Student: How does a nanobody grip a site that mixes greasy side chains with exposed backbone, whose polar groups need partners once water leaves?

Tutor: That is the problem posed by this actinomycete 3-hydroxyacyl-ACP dehydratase. Every structure and binding effect here comes from computation, not experiment.

Student: The target is: MTSPVLAVPRPVREPARDEGSGAWSAGFSVTITGDEPVFAGHYPDFPIFPGVCVMECVRRAAEAVMPPGAEGARLAAVESCRFLTAVHPGDELGIELSWSPRGEDWRCVARVETERGRAASIRLRYRREDPA

The starting binder, numbered sequentially rather than by an antibody scheme, is: EVQLVESGGGVVQPGGSLRLSCAASGSTVSGYLMAWYRQAPGKQRELVALISEGGSPSSADSVKGRFTISRVNAKDTVYLQMNSLRPEDTALYYCYMEKSSGGIWSIYWGQGTLVTVSS

Predicted starting complex, target first:
Amino acid sequence: MTSPVLAVPRPVREPARDEGSGAWSAGFSVTITGDEPVFAGHYPDFPIFPGVCVMECVRRAAEAVMPPGAEGARLAAVESCRFLTAVHPGDELGIELSWSPRGEDWRCVARVETERGRAASIRLRYRREDPA
Amino acid sequence: EVQLVESGGGVVQPGGSLRLSCAASGSTVSGYLMAWYRQAPGKQRELVALISEGGSPSSADSVKGRFTISRVNAKDTVYLQMNSLRPEDTALYYCYMEKSSGGIWSIYWGQGTLVTVSS
Repeated sequence: MTSPVLAVPRPVREPARDEGSGAWSAGFSVTITGDEPVFAGHYPDFPIFPGVCVMECVRRAAEAVMPPGAEGARLAAVESCRFLTAVHPGDELGIELSWSPRGEDWRCVARVETERGRAASIRLRYRREDPA
Repeated sequence: EVQLVESGGGVVQPGGSLRLSCAASGSTVSGYLMAWYRQAPGKQRELVALISEGGSPSSADSVKGRFTISRVNAKDTVYLQMNSLRPEDTALYYCYMEKSSGGIWSIYWGQGTLVTVSS
């Protein structure tokens, strides 16, 4: 266990290439419990799972299902993050991932939902470290 | 514009210590969540430690007890004290700031400071 975030994404839809878009997609579920260390400070009277922690769940899920051909690609940028509704202890995150190539790079788009609707949209850029 | 500038990296022997600094300009650090990430050659970027707006720290199990994140808001600076360093701690270390407003999150990364732990 190498993360400050205890929550671990569980696969709920195996990765597959979407025939319409050609994107490599997968689904994960993540249970957010009150045991998360971050809640001690964010916030004691009104716990909110911060964006960095949502992104950690997304990153772990994305890297668990990297598409064929993305071997050796490493996170190069967070191209966008939108956090729309708060995530609280007890919430179940549904994470829908879509990987696609972008030139020599890869993009992973994540949609994160709770029972209250969309909680986040995150776009990650992965790049193969260039062999010299 | 918000800039994060890391410093304090260098070469150290196993068991040694370093203190990394992250100075913010174009924004305060007060009221915002701050974090440190690292990325070793050939490995994915990983979250190492974070500190809440109120100063409550949290760290990855692999560095717990050895690394301490802290903040000094009056200096707009965040620190990572690294003790009992090991070769596997060798990485480029990045500062991270998270600002949120009206449902939109702005995140900022530093350029990184290199830590090399060599036997």

Where does it sit?

Tutor: Its CDR3 covers target G51, M55 and F83, CDR2 meets target V38 and G41 to Y43, and the framework reaches target R59, R74 and L75.

Student: Does W105F+I107L, in CDR3, raise, lower or preserve binding?

Tutor: It raises predicted binding and becomes the incumbent. F105 keeps tryptophan's contacts with target G51 and F83 and adds P50. L107 still meets target M55 and C81, trading V78 for F83. The pair may fit this hydrophobic patch more closely, though neither earns separate credit.

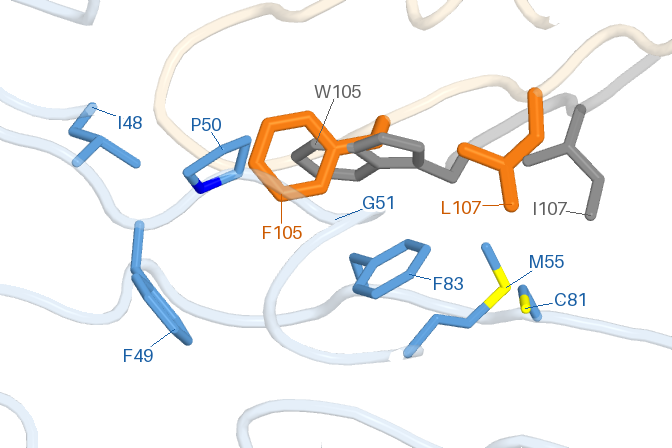
W105F+I107L near target P50, M55 and F83, with old side chains gray, new ones orange and target residues blue. Dashes in these pictures mark polar contacts in a single prediction; the text counts only contacts that most of the models share.

Student: Does F105W+S106G hurt or help?

Tutor: It hurts badly in the model. W105 touches the same target residues as phenylalanine, and position 106 has no steady contact either way, so contacts explain little. Glycine might make the loop too flexible.

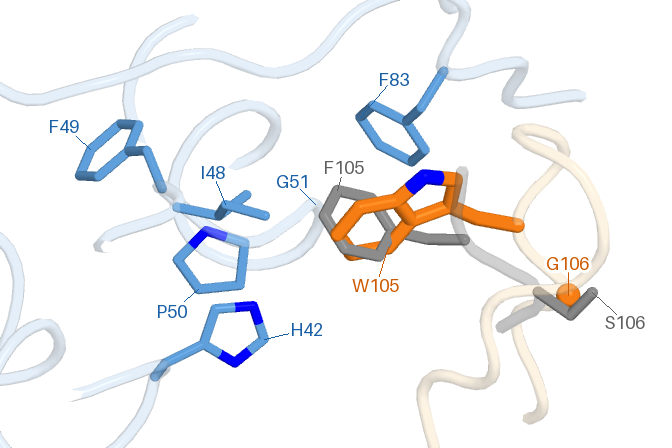
F105W+S106G near target P50, G51 and F83.

Student: Which way does I104T+F105W+L107D push binding?

Tutor: Sharply downward, with no reliable binding pose predicted. Binder I104 only grazes the target, but L107 lies against target M55, C81 and F83, where burying a carboxylate would plausibly be costly.

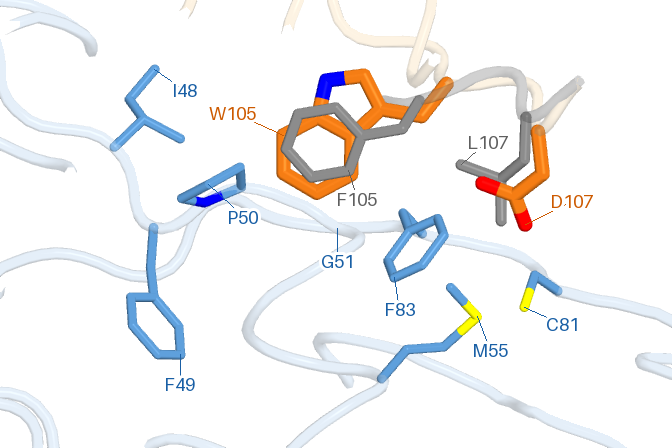
F105W+L107D, laid onto the incumbent's pose, near target M55, C81 and F83.

Student: What does E53L+I104Y+L107E do?

Tutor: It greatly lowers predicted binding, and the model cannot place the binder confidently. Leucine cannot make the hydrogen bond from CDR2's E53 to target Y43, and position 107 again puts an acid on the greasy patch. Either could matter.

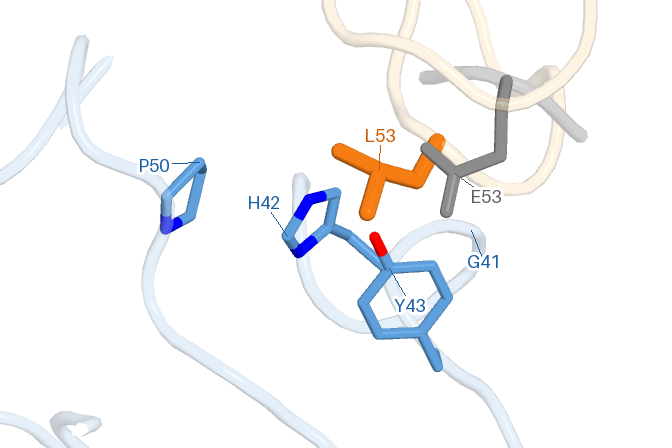
E53L, laid onto the incumbent's pose, near target H42 and Y43.

Student: Is S30R+E53D+S58V a help or a hindrance?

Tutor: A predicted help, and all three carry forward. In CDR2, V58 keeps serine's contact with target P37 and adds P4, nonpolar rings that should suit valine. D53 gives up target Y43 and merely brushes G41, so that hydrogen bond looks dispensable. CDR1's position 30 makes no lasting contact before or after.

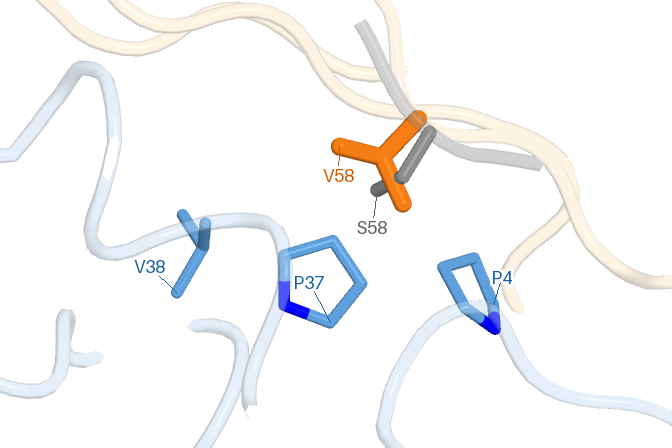
S58V beside target P4, P37 and V38.

Student: Where does S52E+Y96F+F105L send binding?

Tutor: Far downward, by prediction. In CDR2, E52 loses serine's hydrogen bond to the target G41 backbone, perhaps because it is too long. In CDR3, F96 keeps tyrosine's contacts with target V52 and M55, while L105 leaves target P50 and G51 for a backbone bond with C81. The framework also loses contacts with target L75.

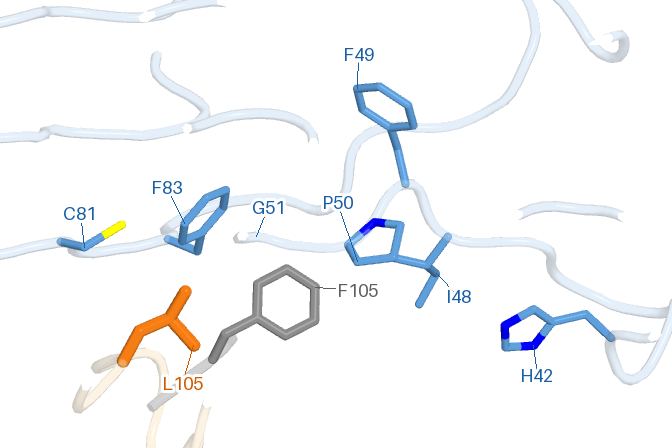
F105L near target P50, G51, C81 and F83.

Student: Does D53T+V58M+S59I, all in CDR2, raise binding or lower it?

Tutor: It lowers predicted binding steeply. T53 gains a hydrogen bond to the target G41 backbone and M58 adds target V38. However, I59 loses serine's faint touch on target P4, and binder L50 loses V38. Methionine may displace that neighbor, but the contacts give no clear explanation.

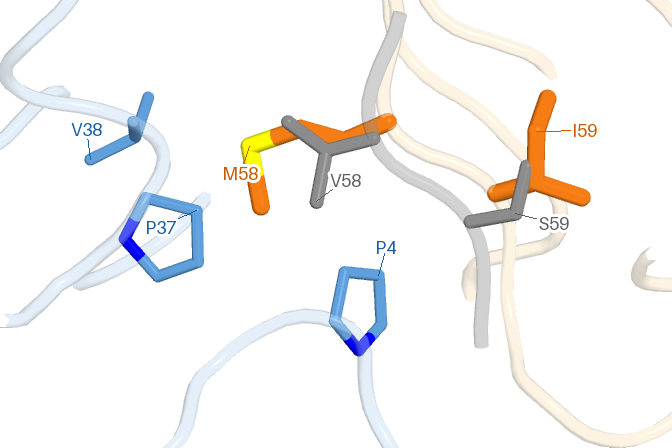
V58M+S59I near target P4, P37 and V38.

Student: Does P57T+V58S+I104Y help or hurt?

Tutor: Neither, in the model, so the incumbent stays. T57 newly grazes target P37, S58 keeps both prolines and bonds to the P4 backbone, and Y104 rests more fully on target F83 and L84. Extra contacts need not bring a gain.

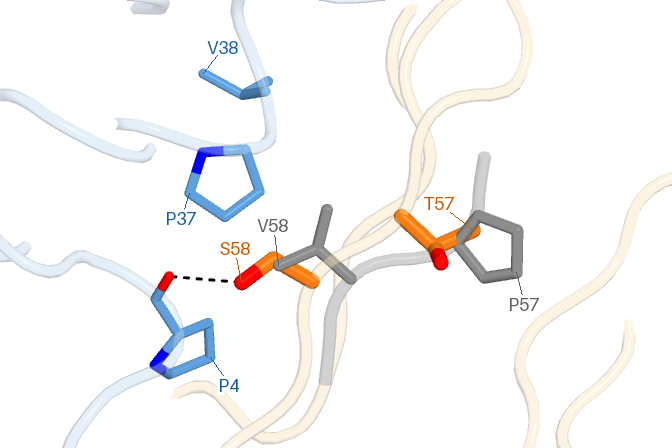
P57T+V58S near target P4, P37 and V38.

Student: In which direction does E98Y+I104R+F105W move binding?

Tutor: Steeply downward, with no dependable pose predicted. The incumbent's E98, in CDR3, hydrogen-bonds to the backbone of target G51 and V52. A carboxylate suits exposed backbone NH groups, and tyrosine probably cannot substitute, though the other changes cloud the blame.

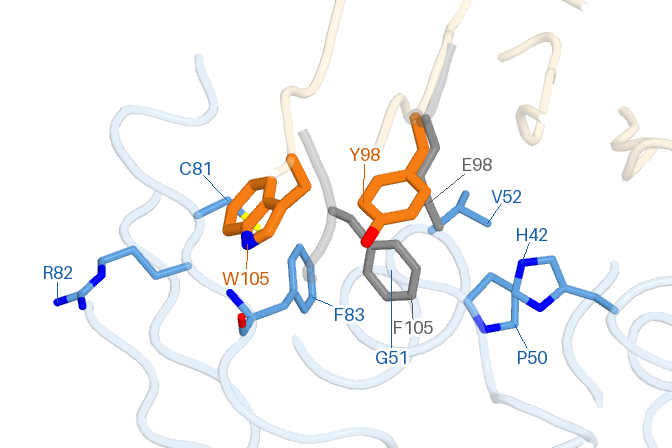
E98Y+F105W, laid onto the incumbent's pose, near target G51, V52 and F83.

Student: Does L33T+E98I+F105Q preserve binding or alter it?

Tutor: Predicted binding falls heavily, and the pose is uncertain. Isoleucine cannot make E98's side-chain hydrogen bonds. CDR1's L33, against target P50 and V52, and F105, against target P50 and F83, both give way to polar residues likely less suited there.

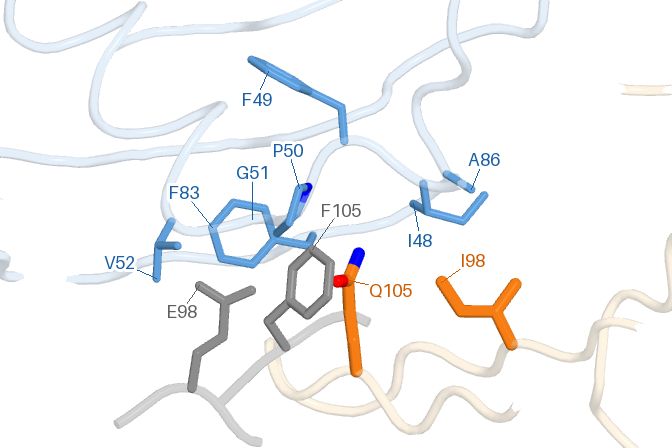
E98I+F105Q near target P50, G51, V52 and F83.

Student: Would V58S+F105W+L107D hurt or help?

Tutor: It is predicted to hurt severely, leaving no convincing pose. Serine at 58 appeared in a harmless combination, so suspicion falls more on aspartate replacing leucine against target M55 and F83.

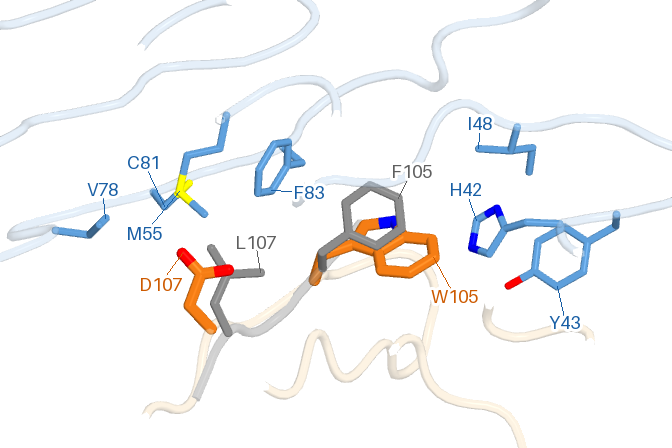
F105W+L107D, laid onto the incumbent's pose, near target M55, C81 and F83.

Student: Which way does S52N+E98Y take binding?

Tutor: Far downward in the model, again without a trustworthy pose. Two partners of the target backbone change together: S52 at target G41, and E98 at target G51 and V52. Both replacements can hydrogen-bond, but probably with the wrong geometry.

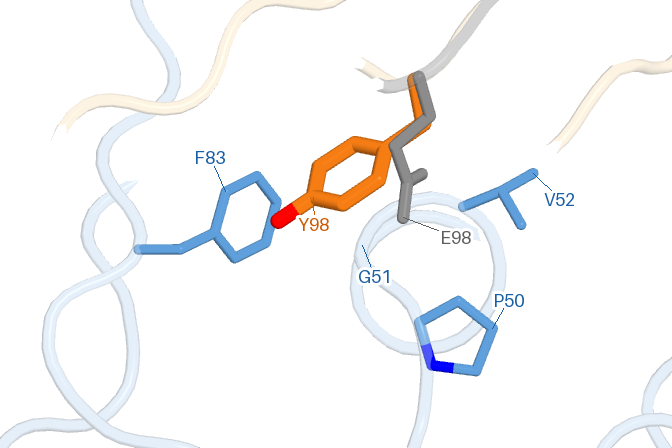
E98Y, laid onto the incumbent's pose, near target P50, G51 and V52.

Student: Does L50V+S52Y+F105L raise, lower or preserve it?

Tutor: It lowers predicted binding drastically, and no pose is credible. CDR2's L50 lies against target P4 and V38, which valine may not reach. Tyrosine may crowd target G41 and H42 where serine fits, and position 105 loses its ring beside target F83.

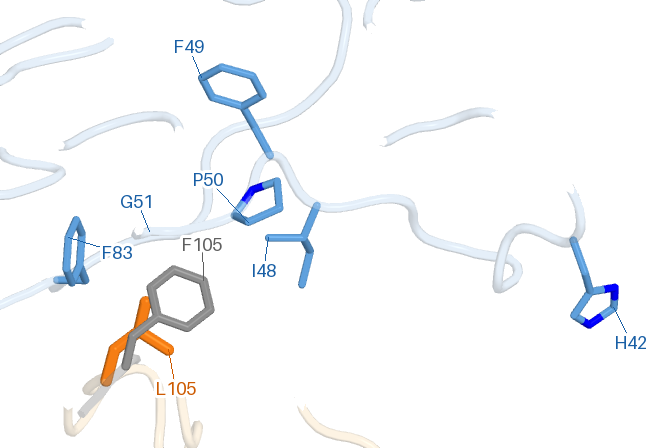
F105L near target P50, G51 and F83.

Student: Does D53Y+V58Y help or hurt?

Tutor: It hurts predicted binding greatly. Y53 moves from target G41 to I48, and Y58 leaves target P37 for backbone bonds with T2 and S3. The binder shifts, losing framework contacts with target V52 and E129. The rings may be too bulky for the original seating.

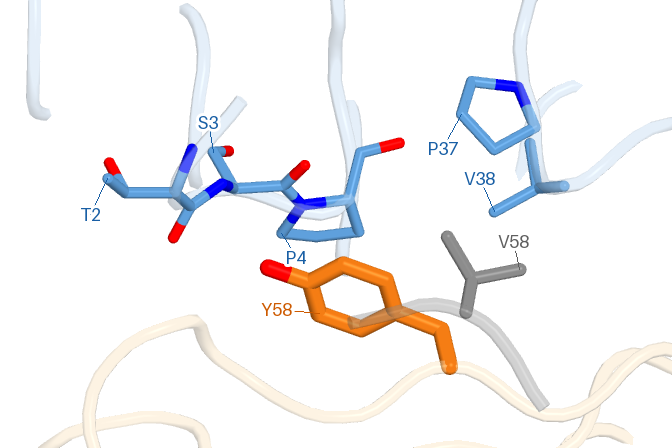
V58Y near target T2, S3, P4 and P37.

Student: Where does E98L+F105Y push binding?

Tutor: Strongly downward, with no settled pose predicted. Tyrosine only adds a hydroxyl to the ring by target P50 and F83, whereas leucine removes the partner of the target G51 and V52 backbone. That seems the likelier cause, though it is not isolated.

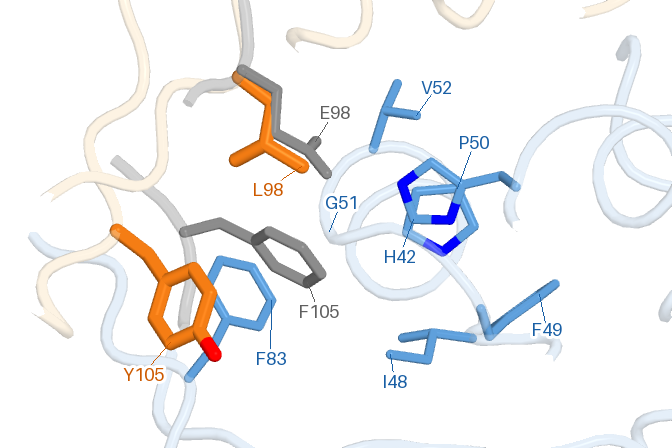
E98L+F105Y, laid onto the incumbent's pose, near target G51, V52 and F83.

Student: And does V58S+Y96V+F105W raise binding or lower it?

Tutor: It raises predicted binding and replaces the incumbent. S58 only skims target P4 and P37, and V96 gives up target V52 and M55. W105 leaves target P50 and G51 but stays on F83, now with a backbone-to-backbone hydrogen bond. Binder S106 bonds to the target C81 backbone, and I104 meets target R82. Perhaps the smaller residue at 96 lets CDR3 settle along this strand. Tryptophan alone is therefore unlikely to explain the earlier losses.

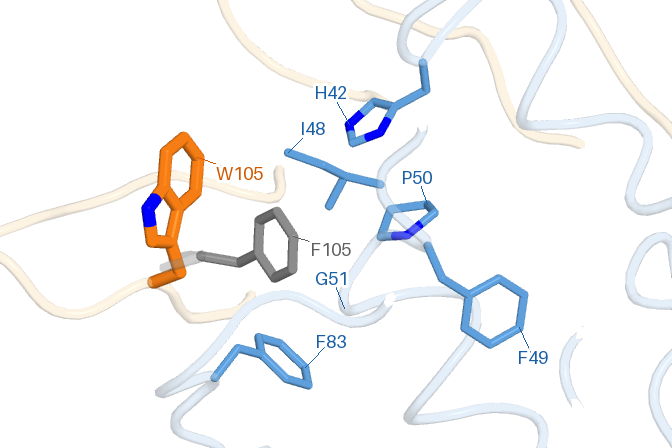
F105W near target P50, G51 and F83.

Student: Which design is best overall?

Tutor: That mutant, predicted to bind far better than the start. It carries S30R+E53D+Y96V+I107L, with positions 58 and 105 back at their original residues: EVQLVESGGGVVQPGGSLRLSCAASGSTVRGYLMAWYRQAPGKQRELVALISDGGSPSSADSVKGRFTISRVNAKDTVYLQMNSLRPEDTALYYCVMEKSSGGIWSLYWGQGTLVTVSS

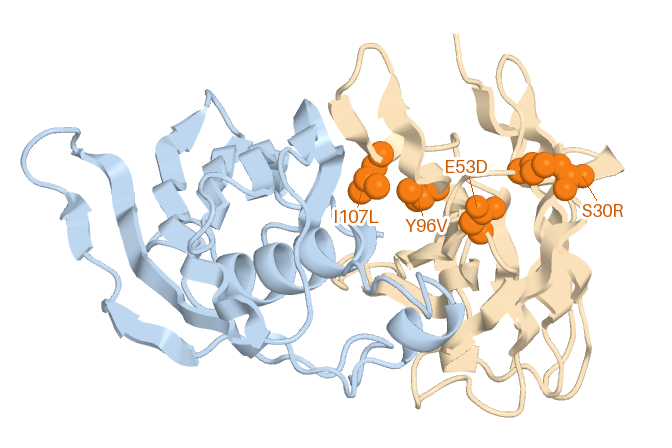
The final complex, target pale blue and binder pale orange, with side chains that differ from the start as orange spheres.

Student: So what does this target want?

Tutor: The predictions favor glutamate at binder 98 and serine at 52, both satisfying target backbone. They favor hydrophobic leucine at 107 against target M55 and F83, phenylalanine or tryptophan at 105 depending on its neighbors, and serine at 106 near target C81. Small residues suit 58, and 96 need not be aromatic. Binder L33 and L50 supply nonpolar packing, while framework Q39, G42, Q44 and R45, never varied, hold the region around target R74 and L75.

They disfavor acids at 107, replacing E98, enlarging S52, and paired tyrosines at 53 and 58. Since every mutant combines changes, each single-position preference remains an inference.